How does a small antibody domain hold on to a surface crowded with carboxylates? That was the problem posed by this site on a BrnT family toxin from Alicyclobacillus. Its helices and loops presented mostly charged and polar side chains, which are comfortable in water, so a binder had to compensate for any water it displaced.

The target sequence was: MPPKFDWDVSNEEHISRHDVTPYEAEEAMTDPERVGFDAHDRDKKGVVGHTEEGRLLLVVYVVRNGMYRVITARDLNDREKRAFRRRSR

The starting nanobody was: DVQLVESGGGVVQPGGSLRLSCVASGYTGTFFIMGWYRQAPGKEREKVAHIISTGTAFYADSAKGRFTISRDESKNTVYLQMNSLRPEDTAAYYCRAKRYRSSGQYWGQGTLVTVSS

Predicted starting complex, target first:
Amino acid sequence: MPPKFDWDVSNEEHISRHDVTPYEAEEAMTDPERVGFDAHDRDKKGVVGHTEEGRLLLVVYVVRNGMYRVITARDLNDREKRAFRRRSR
Amino acid sequence: DVQLVESGGGVVQPGGSLRLSCVASGYTGTFFIMGWYRQAPGKEREKVAHIISTGTAFYADSAKGRFTISRDESKNTVYLQMNSLRPEDTAAYYCRAKRYRSSGQYWGQGTLVTVSS
Repeated sequence: MPPKFDWDVSNEEHISRHDVTPYEAEEAMTDPERVGFDAHDRDKKGVVGHTEEGRLLLVVYVVRNGMYRVITARDLNDREKRAFRRRSR
Repeated sequence: DVQLVESGGGVVQPGGSLRLSCVASGYTGTFFIMGWYRQAPGKEREKVAHIISTGTAFYADSAKGRFTISRDESKNTVYLQMNSLRPEDTAAYYCRAKRYRSSGQYWGQGTLVTVSS
């Protein structure tokens, strides 16, 4: 099954504060070279991946009712970028 | 292809007002984000305000209470009403738009705003 995403005004507004569109978040979450991680919070998951244009995003999401619900999406800071490059090599 | 054209810049005295406009052409759908950035000489470009497709607006701290972003009914034009202008608002103001399904971003050419006596 292709992934399904749960978008509404609330999470769209939130990611827009970081200049991120829903489509960009979806691209990062489906990037073949993405790196996943579990957050300390039990129901939240993270991913680092590239958009089609090469923008590197950190996306935090939950899975509910078989759907991916983005909680936040933003650019990585310099420290996070260095950590990502080390892992993806 | 998509083009953004800004207008409404100029020279104004402190405490004055200006209204910037940005018209998008070459696209018939709805932009998810439209907004305004500015860049003063020797400084990095900074966000001023943006509005998303649902009509919700967001402002940088420097703009809150003085500037208002809005869109026309067709949603291809975005405005920035700037009131109570100060010399530190002097900058080139750039329009920006992002589509829902596009990973690209679009910028206008900029319009100059000068606040001085």

Every structure and outcome here was computed rather than measured, with effects judged by comparing predicted interfaces. Residues are numbered sequentially along each chain, not by an antibody scheme.

In the starting model, the binder's CDR1 lay against the target around Ser16, CDR2 met the target helix bearing Glu13 and Arg17, and CDR3 reached target Asp19, Glu24 and Glu53. A script chose the mutations, and each step was built on the running best and compared with it.

The first step, F32L/R96L/R101D, sharply decreased predicted affinity. In the binder, Phe32 of CDR1 had rested against target Glu12, Ser16, Thr21 and Pro22, while in CDR3 Arg96 had paired with target Asp19 and Arg101 had grazed target Tyr23. The variant could not be placed reliably, and this step alone could not show which mutation was responsible.

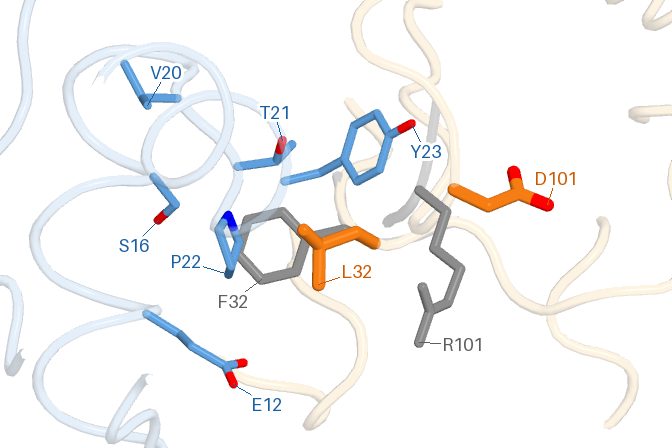
F32L and R101D are shown near target Glu12, Ser16, Thr21, Pro22 and Tyr23, with old side chains gray, new ones orange and target residues blue. Throughout, dashed lines are the polar contacts of just the one model drawn; the text counts only contacts that most of the models share.

Next came I33N/T56Y/G104Y, expected to be a much weaker binder. The binder's Ile33 had leaned on target Ser16 and Asp19, its Thr56 had hydrogen-bonded to target Glu13, and its Gly104 had skimmed target Glu53. Lost nonpolar contact or added bulk might have been the trouble, but no dependable binding geometry emerged to settle it.

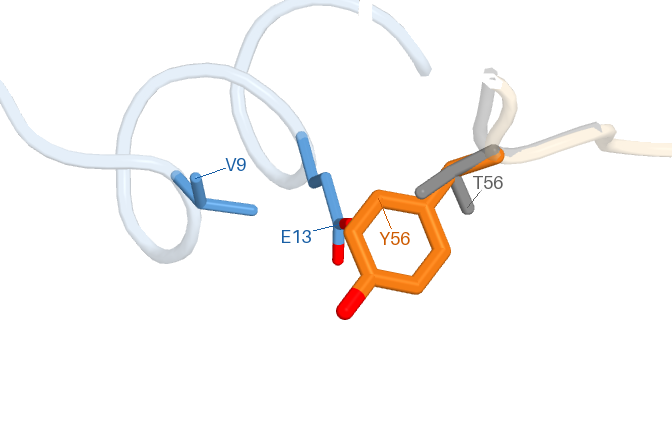
T56Y is shown near target Val9 and Glu13, with the variant laid onto the earlier design's pose.

With R99K/Y100D/R101Y, all in CDR3, predicted affinity increased. Binder Tyr100 had hydrogen-bonded to target Glu12 and touched Pro22, whereas Asp100 only brushed target Tyr23. Binder positions 99 and 101 stayed at the fringe. Elsewhere, binder Ile52 gained contact with target Glu12, and the backbone of binder Gly104 bonded to target Glu53. The loop may have settled more favorably, though no single mutation could be credited. All three were carried forward.

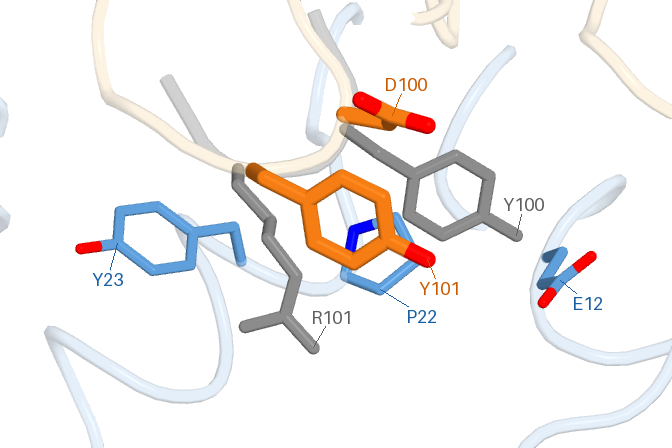
Y100D and R101Y appear with target Glu12, Pro22 and Tyr23.

F32L was then tried alone, and predicted affinity fell steeply. Leucine kept the hydrophobic character of binder Phe32 but lacked the broad, flat ring that had spanned target Glu12, Ser16, Thr21 and Pro22, and the complex no longer had a credible arrangement. Shape and size seemed to matter, and this mutation might have sufficed to sink the first step.

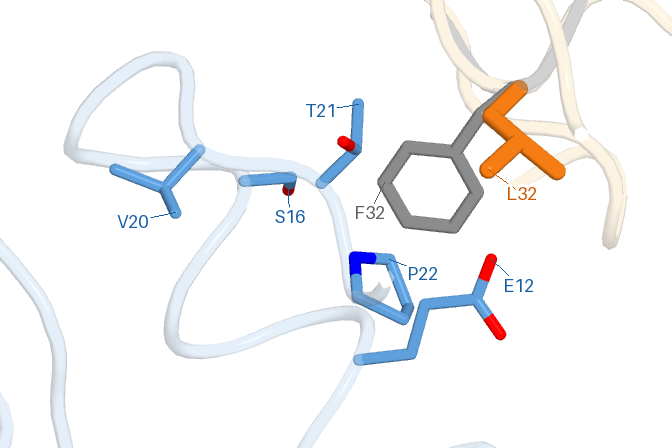
F32L is seen among target Glu12, Ser16, Val20, Thr21 and Pro22.

S53H, in CDR2, gave what was expected to be a stronger binder. The serine had made no lasting contact, while the histidine formed a hydrogen bond with target Glu12. Its longer side chain plausibly brought a donor within reach of the carboxylate. Although the recently gained contacts of binder Ile52 and Gly104 disappeared, His53 joined the running best.

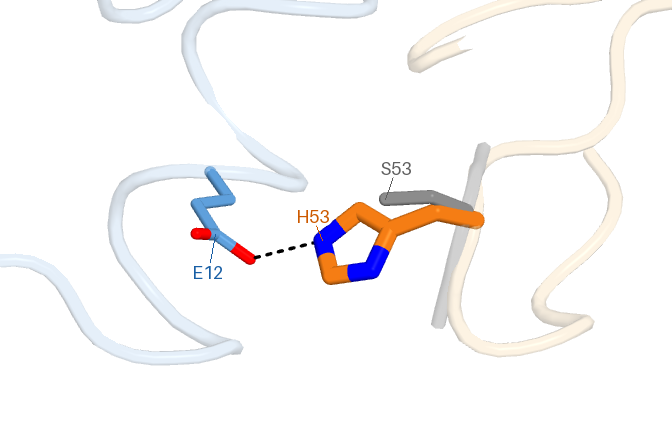
S53H is shown beside target Glu12.

H53N/T56Y/S102W brought a large decrease in predicted affinity. It replaced two hydrogen-bonding residues of the binder's CDR2, His53 facing target Glu12 and Thr56 facing target Glu13, and put a bulky indole where a CDR3 serine had just reached target Tyr23. The variant's position on the target was uncertain. T56Y had now appeared in two poor combinations, which made it a suspect, although it was never tested alone.

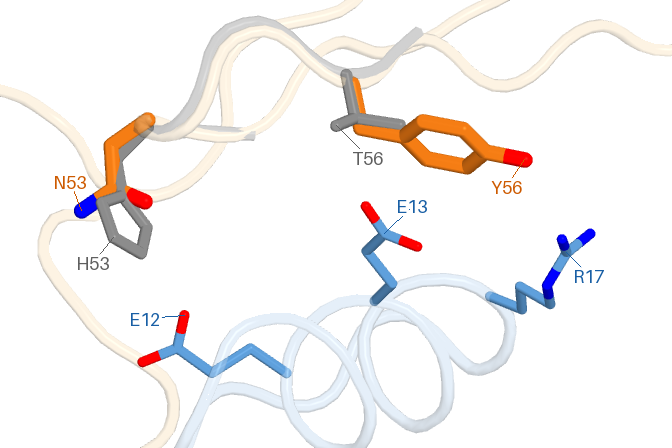
T56Y and H53N are shown near target Glu12, Glu13 and Arg17, with the variant superimposed on the earlier design's pose.

After I33M, in CDR1, predicted affinity was essentially unchanged. Methionine kept the isoleucine's contact with target Ser16 and gave up the one with Asp19. The position seemed to tolerate another nonpolar side chain of similar volume, but with nothing gained, the binder kept Ile33.

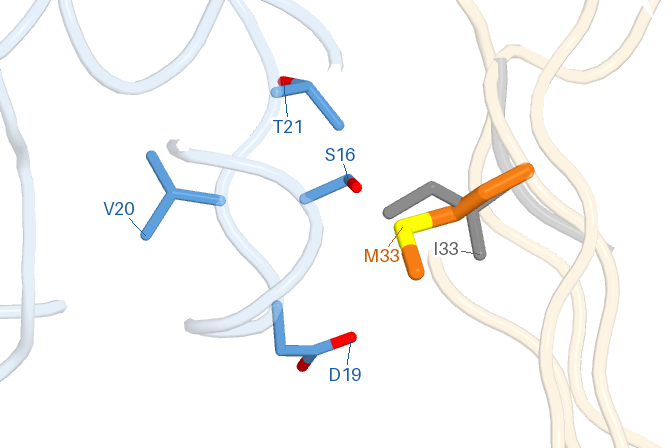
I33M appears with target Ser16, Asp19, Val20 and Thr21.

R96P, at the base of CDR3, decreased predicted affinity. The arginine had formed a salt bridge with target Asp19, and the proline made no persistent contact. A new hydrogen bond from binder Ser103 to target Glu27 did not make up the difference. The lost charge pair was the simplest explanation, though proline might also have strained the backbone.

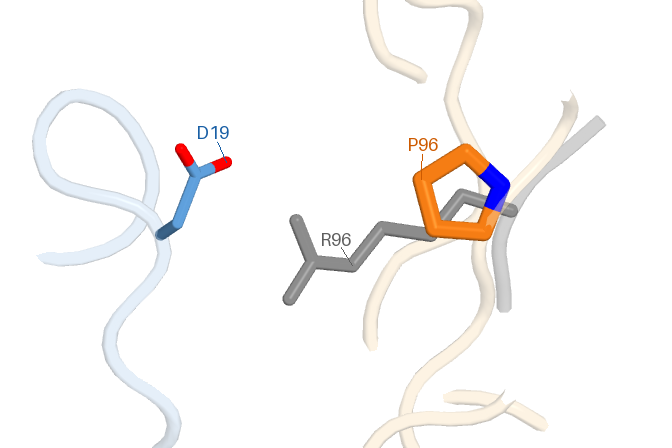
R96P is shown next to target Asp19.

The combination T56D/K98R/S103G was expected to be a far weaker binder. In CDR3, binder Lys98 had bridged target Asp19 and Glu24 while bonding to the Asp19 backbone, and binder Ser103 had hydrogen-bonded to target Glu53. Arginine kept the charge but changed its geometry, glycine removed a hydroxyl, and aspartate put a negative charge where binder Thr56 had met target Glu13. Any of these could have hurt, and the modelled complex was too unreliable to separate them.

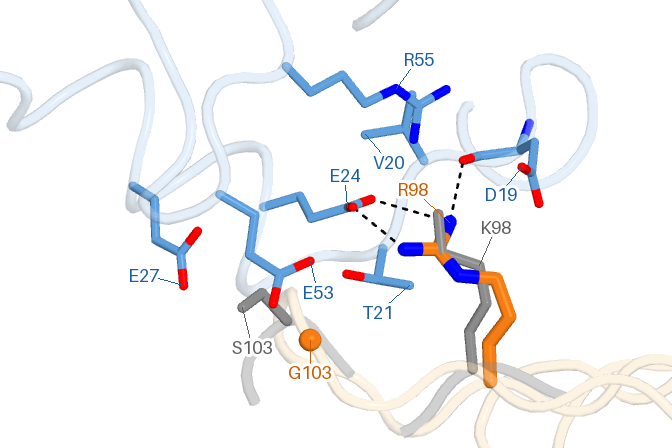
K98R and S103G are drawn with target Asp19, Thr21, Glu24, Glu53 and Arg55.

With K99A, predicted affinity rose. Both lysine and alanine at this CDR3 position made only glancing contact with target Thr21, so the contacts did not explain the gain. It did suggest that a positive charge was not automatically useful against an acidic site. Ala99 was carried forward in the binder.

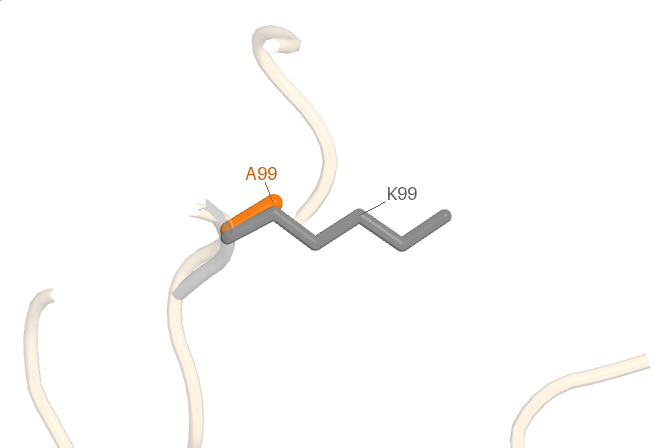
K99A is shown with no target residue close enough to be drawn.

F58S, in CDR2, was expected to give a weaker binder. The phenyl ring had lain against target Glu13 and Arg17, and serine kept neither contact. Binder Ile33 and His50 also lost contacts with target Ser16. The ring probably covered the carbon stems of those charged target residues and helped to seat its neighbors.

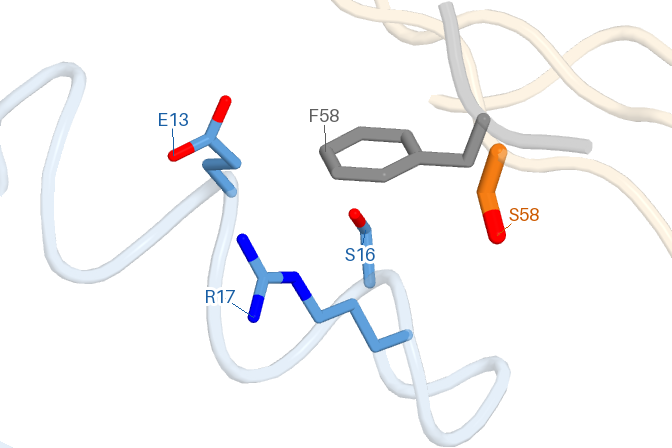
F58S appears beside target Glu13, Ser16 and Arg17.

At the same position, F58H lowered predicted affinity. Histidine still touched target Glu13 and Arg17, but two hydrogen bonds vanished, from binder His50 to the backbone of target Ser16 and from binder Thr56 to target Glu13. A smaller, more polar ring apparently did not support this patch as well, and Phe58 stayed in the binder.

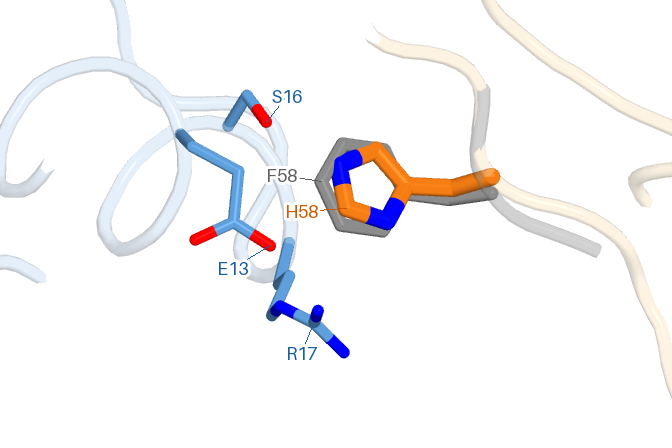
F58H is seen against target Glu13, Ser16 and Arg17.

Back in CDR1, F32H caused a large drop in predicted affinity. The histidine retained the phenylalanine's contacts with target Thr21 and Pro22 but lost Glu12. Binder Ile33 picked up target Thr21, and the backbone of binder Tyr101 bonded to target Tyr23, without rescuing the design. Taken with leucine, this suggested that position 32 needed a ring that was both large and nonpolar.

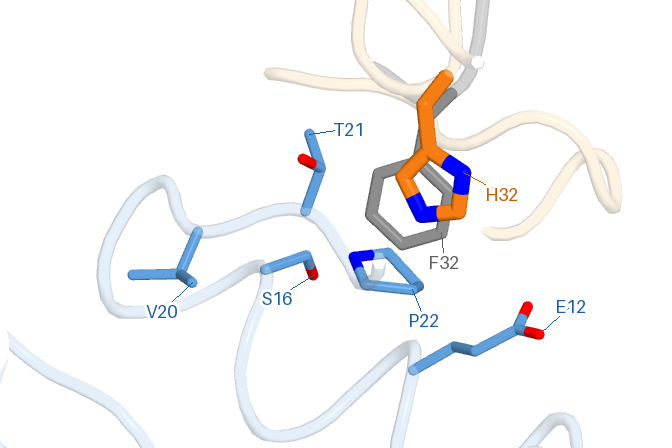
F32H is shown among target Glu12, Ser16, Val20, Thr21 and Pro22.

S103K, in CDR3, left predicted affinity about where it was. The serine had touched target Tyr23 and hydrogen-bonded to Glu53. The lysine lay against that glutamate and bonded to it through its own backbone, but formed no salt bridge. New contacts elsewhere, including one from binder Lys47 to the backbone of target Arg17, brought no net benefit, and the serine was retained.

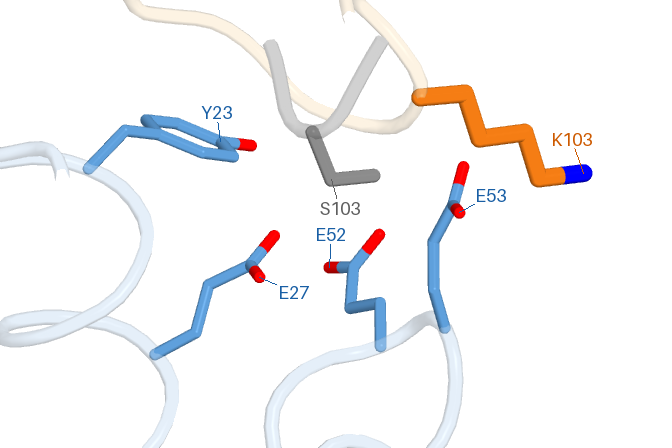
S103K is drawn with target Tyr23, Glu27, Glu52 and Glu53.

Predicted affinity decreased with H50S, in CDR2. The histidine had pressed against target Ser16 and hydrogen-bonded to both its side chain and its backbone. Serine could also form hydrogen bonds, but it was presumably too short, since it made no sustained contact. Small gains by binder Ile33, Phe58 and Ser103 did not compensate.

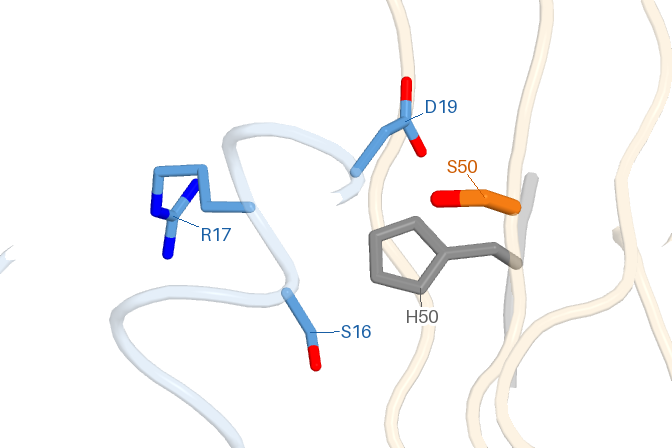
H50S appears near target Ser16, Arg17 and Asp19.

I52H, also in CDR2, was expected to be a much weaker binder. The isoleucine had rested on target Glu13. In the variant, the nanobody docked differently, with the histidine against target Tyr23 and hydrogen-bonded to Glu27. That new bond belonged to a less favorable arrangement, which hinted that the original one accommodated a branched aliphatic side chain better than a polar ring.

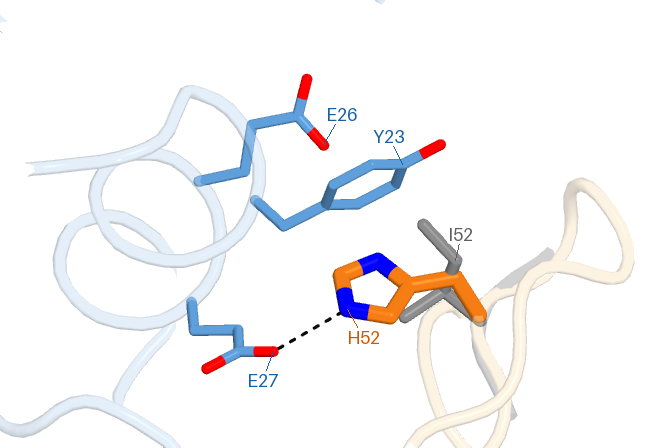
I52H is shown with target Tyr23, Glu26 and Glu27, with the old binder laid onto the new pose.

Y101V, in CDR3, increased predicted affinity. Tyrosine and valine alike only skirted target Tyr23. Farther off, binder His53 added packing against target Glu12, while binder His50 lost its bond to the backbone of target Ser16. The local contacts offered no clear reason, so the benefit may have been indirect. Val101 entered the running best.

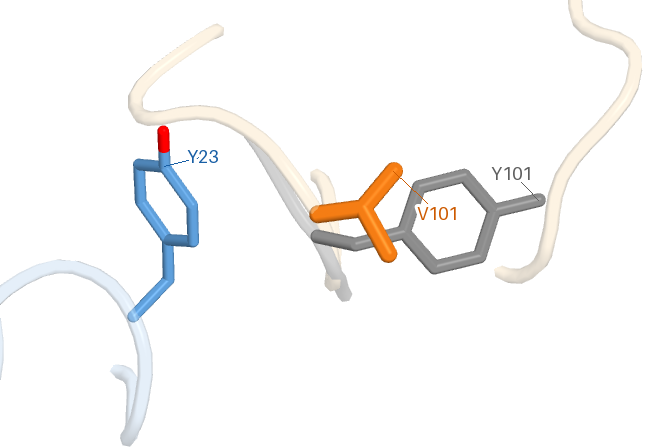
Y101V is seen beside target Tyr23.

For H53Y/F58Y/V101Y, predicted affinity decreased greatly. Binder Tyr53 kept the histidine's contacts with target Glu12, and binder Tyr58 stayed on target Arg17 but exchanged packing on Glu13 for a hydrogen bond. The third mutation undid the preceding gain and probably accounted for part of the loss. The share due to either CDR2 tyrosine could not be isolated.

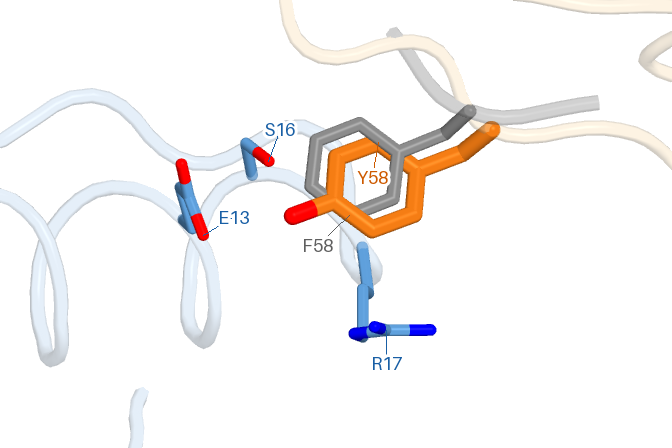
F58Y is shown with target Glu13, Ser16 and Arg17.

F58E/D100M/S102V was predicted to bind far more weakly. Binder Glu58 still touched target Arg17 but lost Glu13, whose like charge may have repelled it. The two CDR3 positions remained on the margin near target Tyr23. Binder Ile33 lost its hold on target Ser16 and Asp19, and binder His50 its hydrogen bond to Ser16. The pattern resembled F58S and pointed toward position 58, without excluding the other mutations.

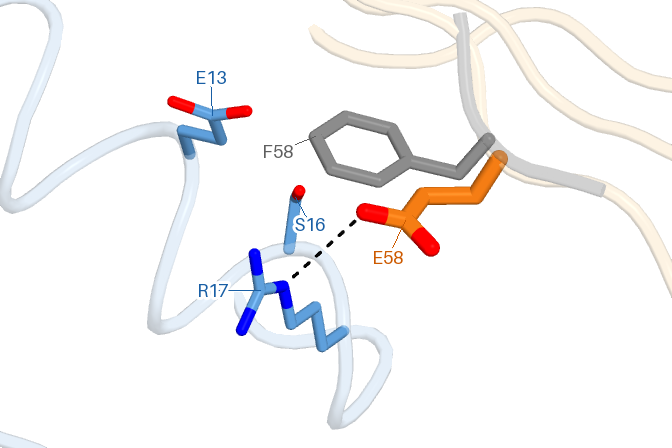
F58E appears alongside target Glu13, Ser16 and Arg17.

The best design overall was therefore the one reached with Y101V, which differed from the start by S53H/R99A/Y100D/R101V. It was expected to be a much stronger binder than the starting nanobody, although its interface was predicted with only moderate confidence.

Its sequence was: DVQLVESGGGVVQPGGSLRLSCVASGYTGTFFIMGWYRQAPGKEREKVAHIIHTGTAFYADSAKGRFTISRDESKNTVYLQMNSLRPEDTAAYYCRAKADVSSGQYWGQGTLVTVSS

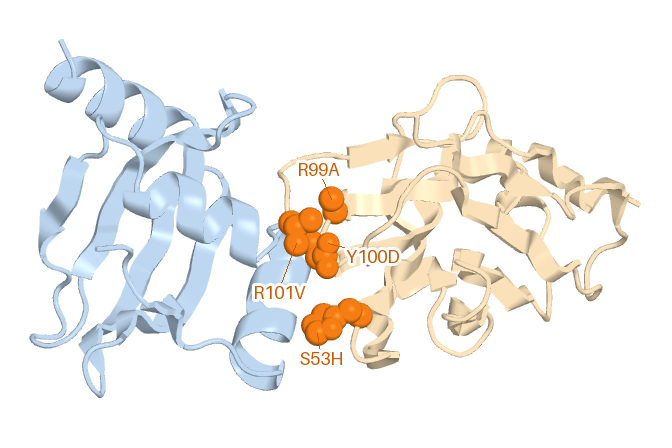
The whole final complex is shown with the target pale blue, the binder pale orange and the side chains that differ from the start as orange spheres.

What, then, did this target want from a binder? Despite the polar surface, the predictions favored phenylalanine at binder position 32, over target Glu12, Thr21 and Pro22, and at position 58, over target Glu13 and Arg17. Beside those rings they favored nonpolar support from binder Ile52 and Ile33, with methionine tolerated at 33. Polar groups were useful where they reached a partner: binder His50 with target Ser16, binder His53 with target Glu12, and binder Arg96 with target Asp19. Binder Thr56 and Lys98 also met target carboxylates, though neither was mutated alone.

At the edge of the interface in CDR3, the predictions preferred small, uncharged side chains at positions 99 and 101, and gave no reward for an added lysine at 103. They argued against smaller or more polar replacements for either phenylalanine, against shortening His50, against histidine at 52 and against proline at 96. The favored binder met this acidic site with nonpolar surfaces that fitted it and a few well-placed hydrogen bonds and positive charges.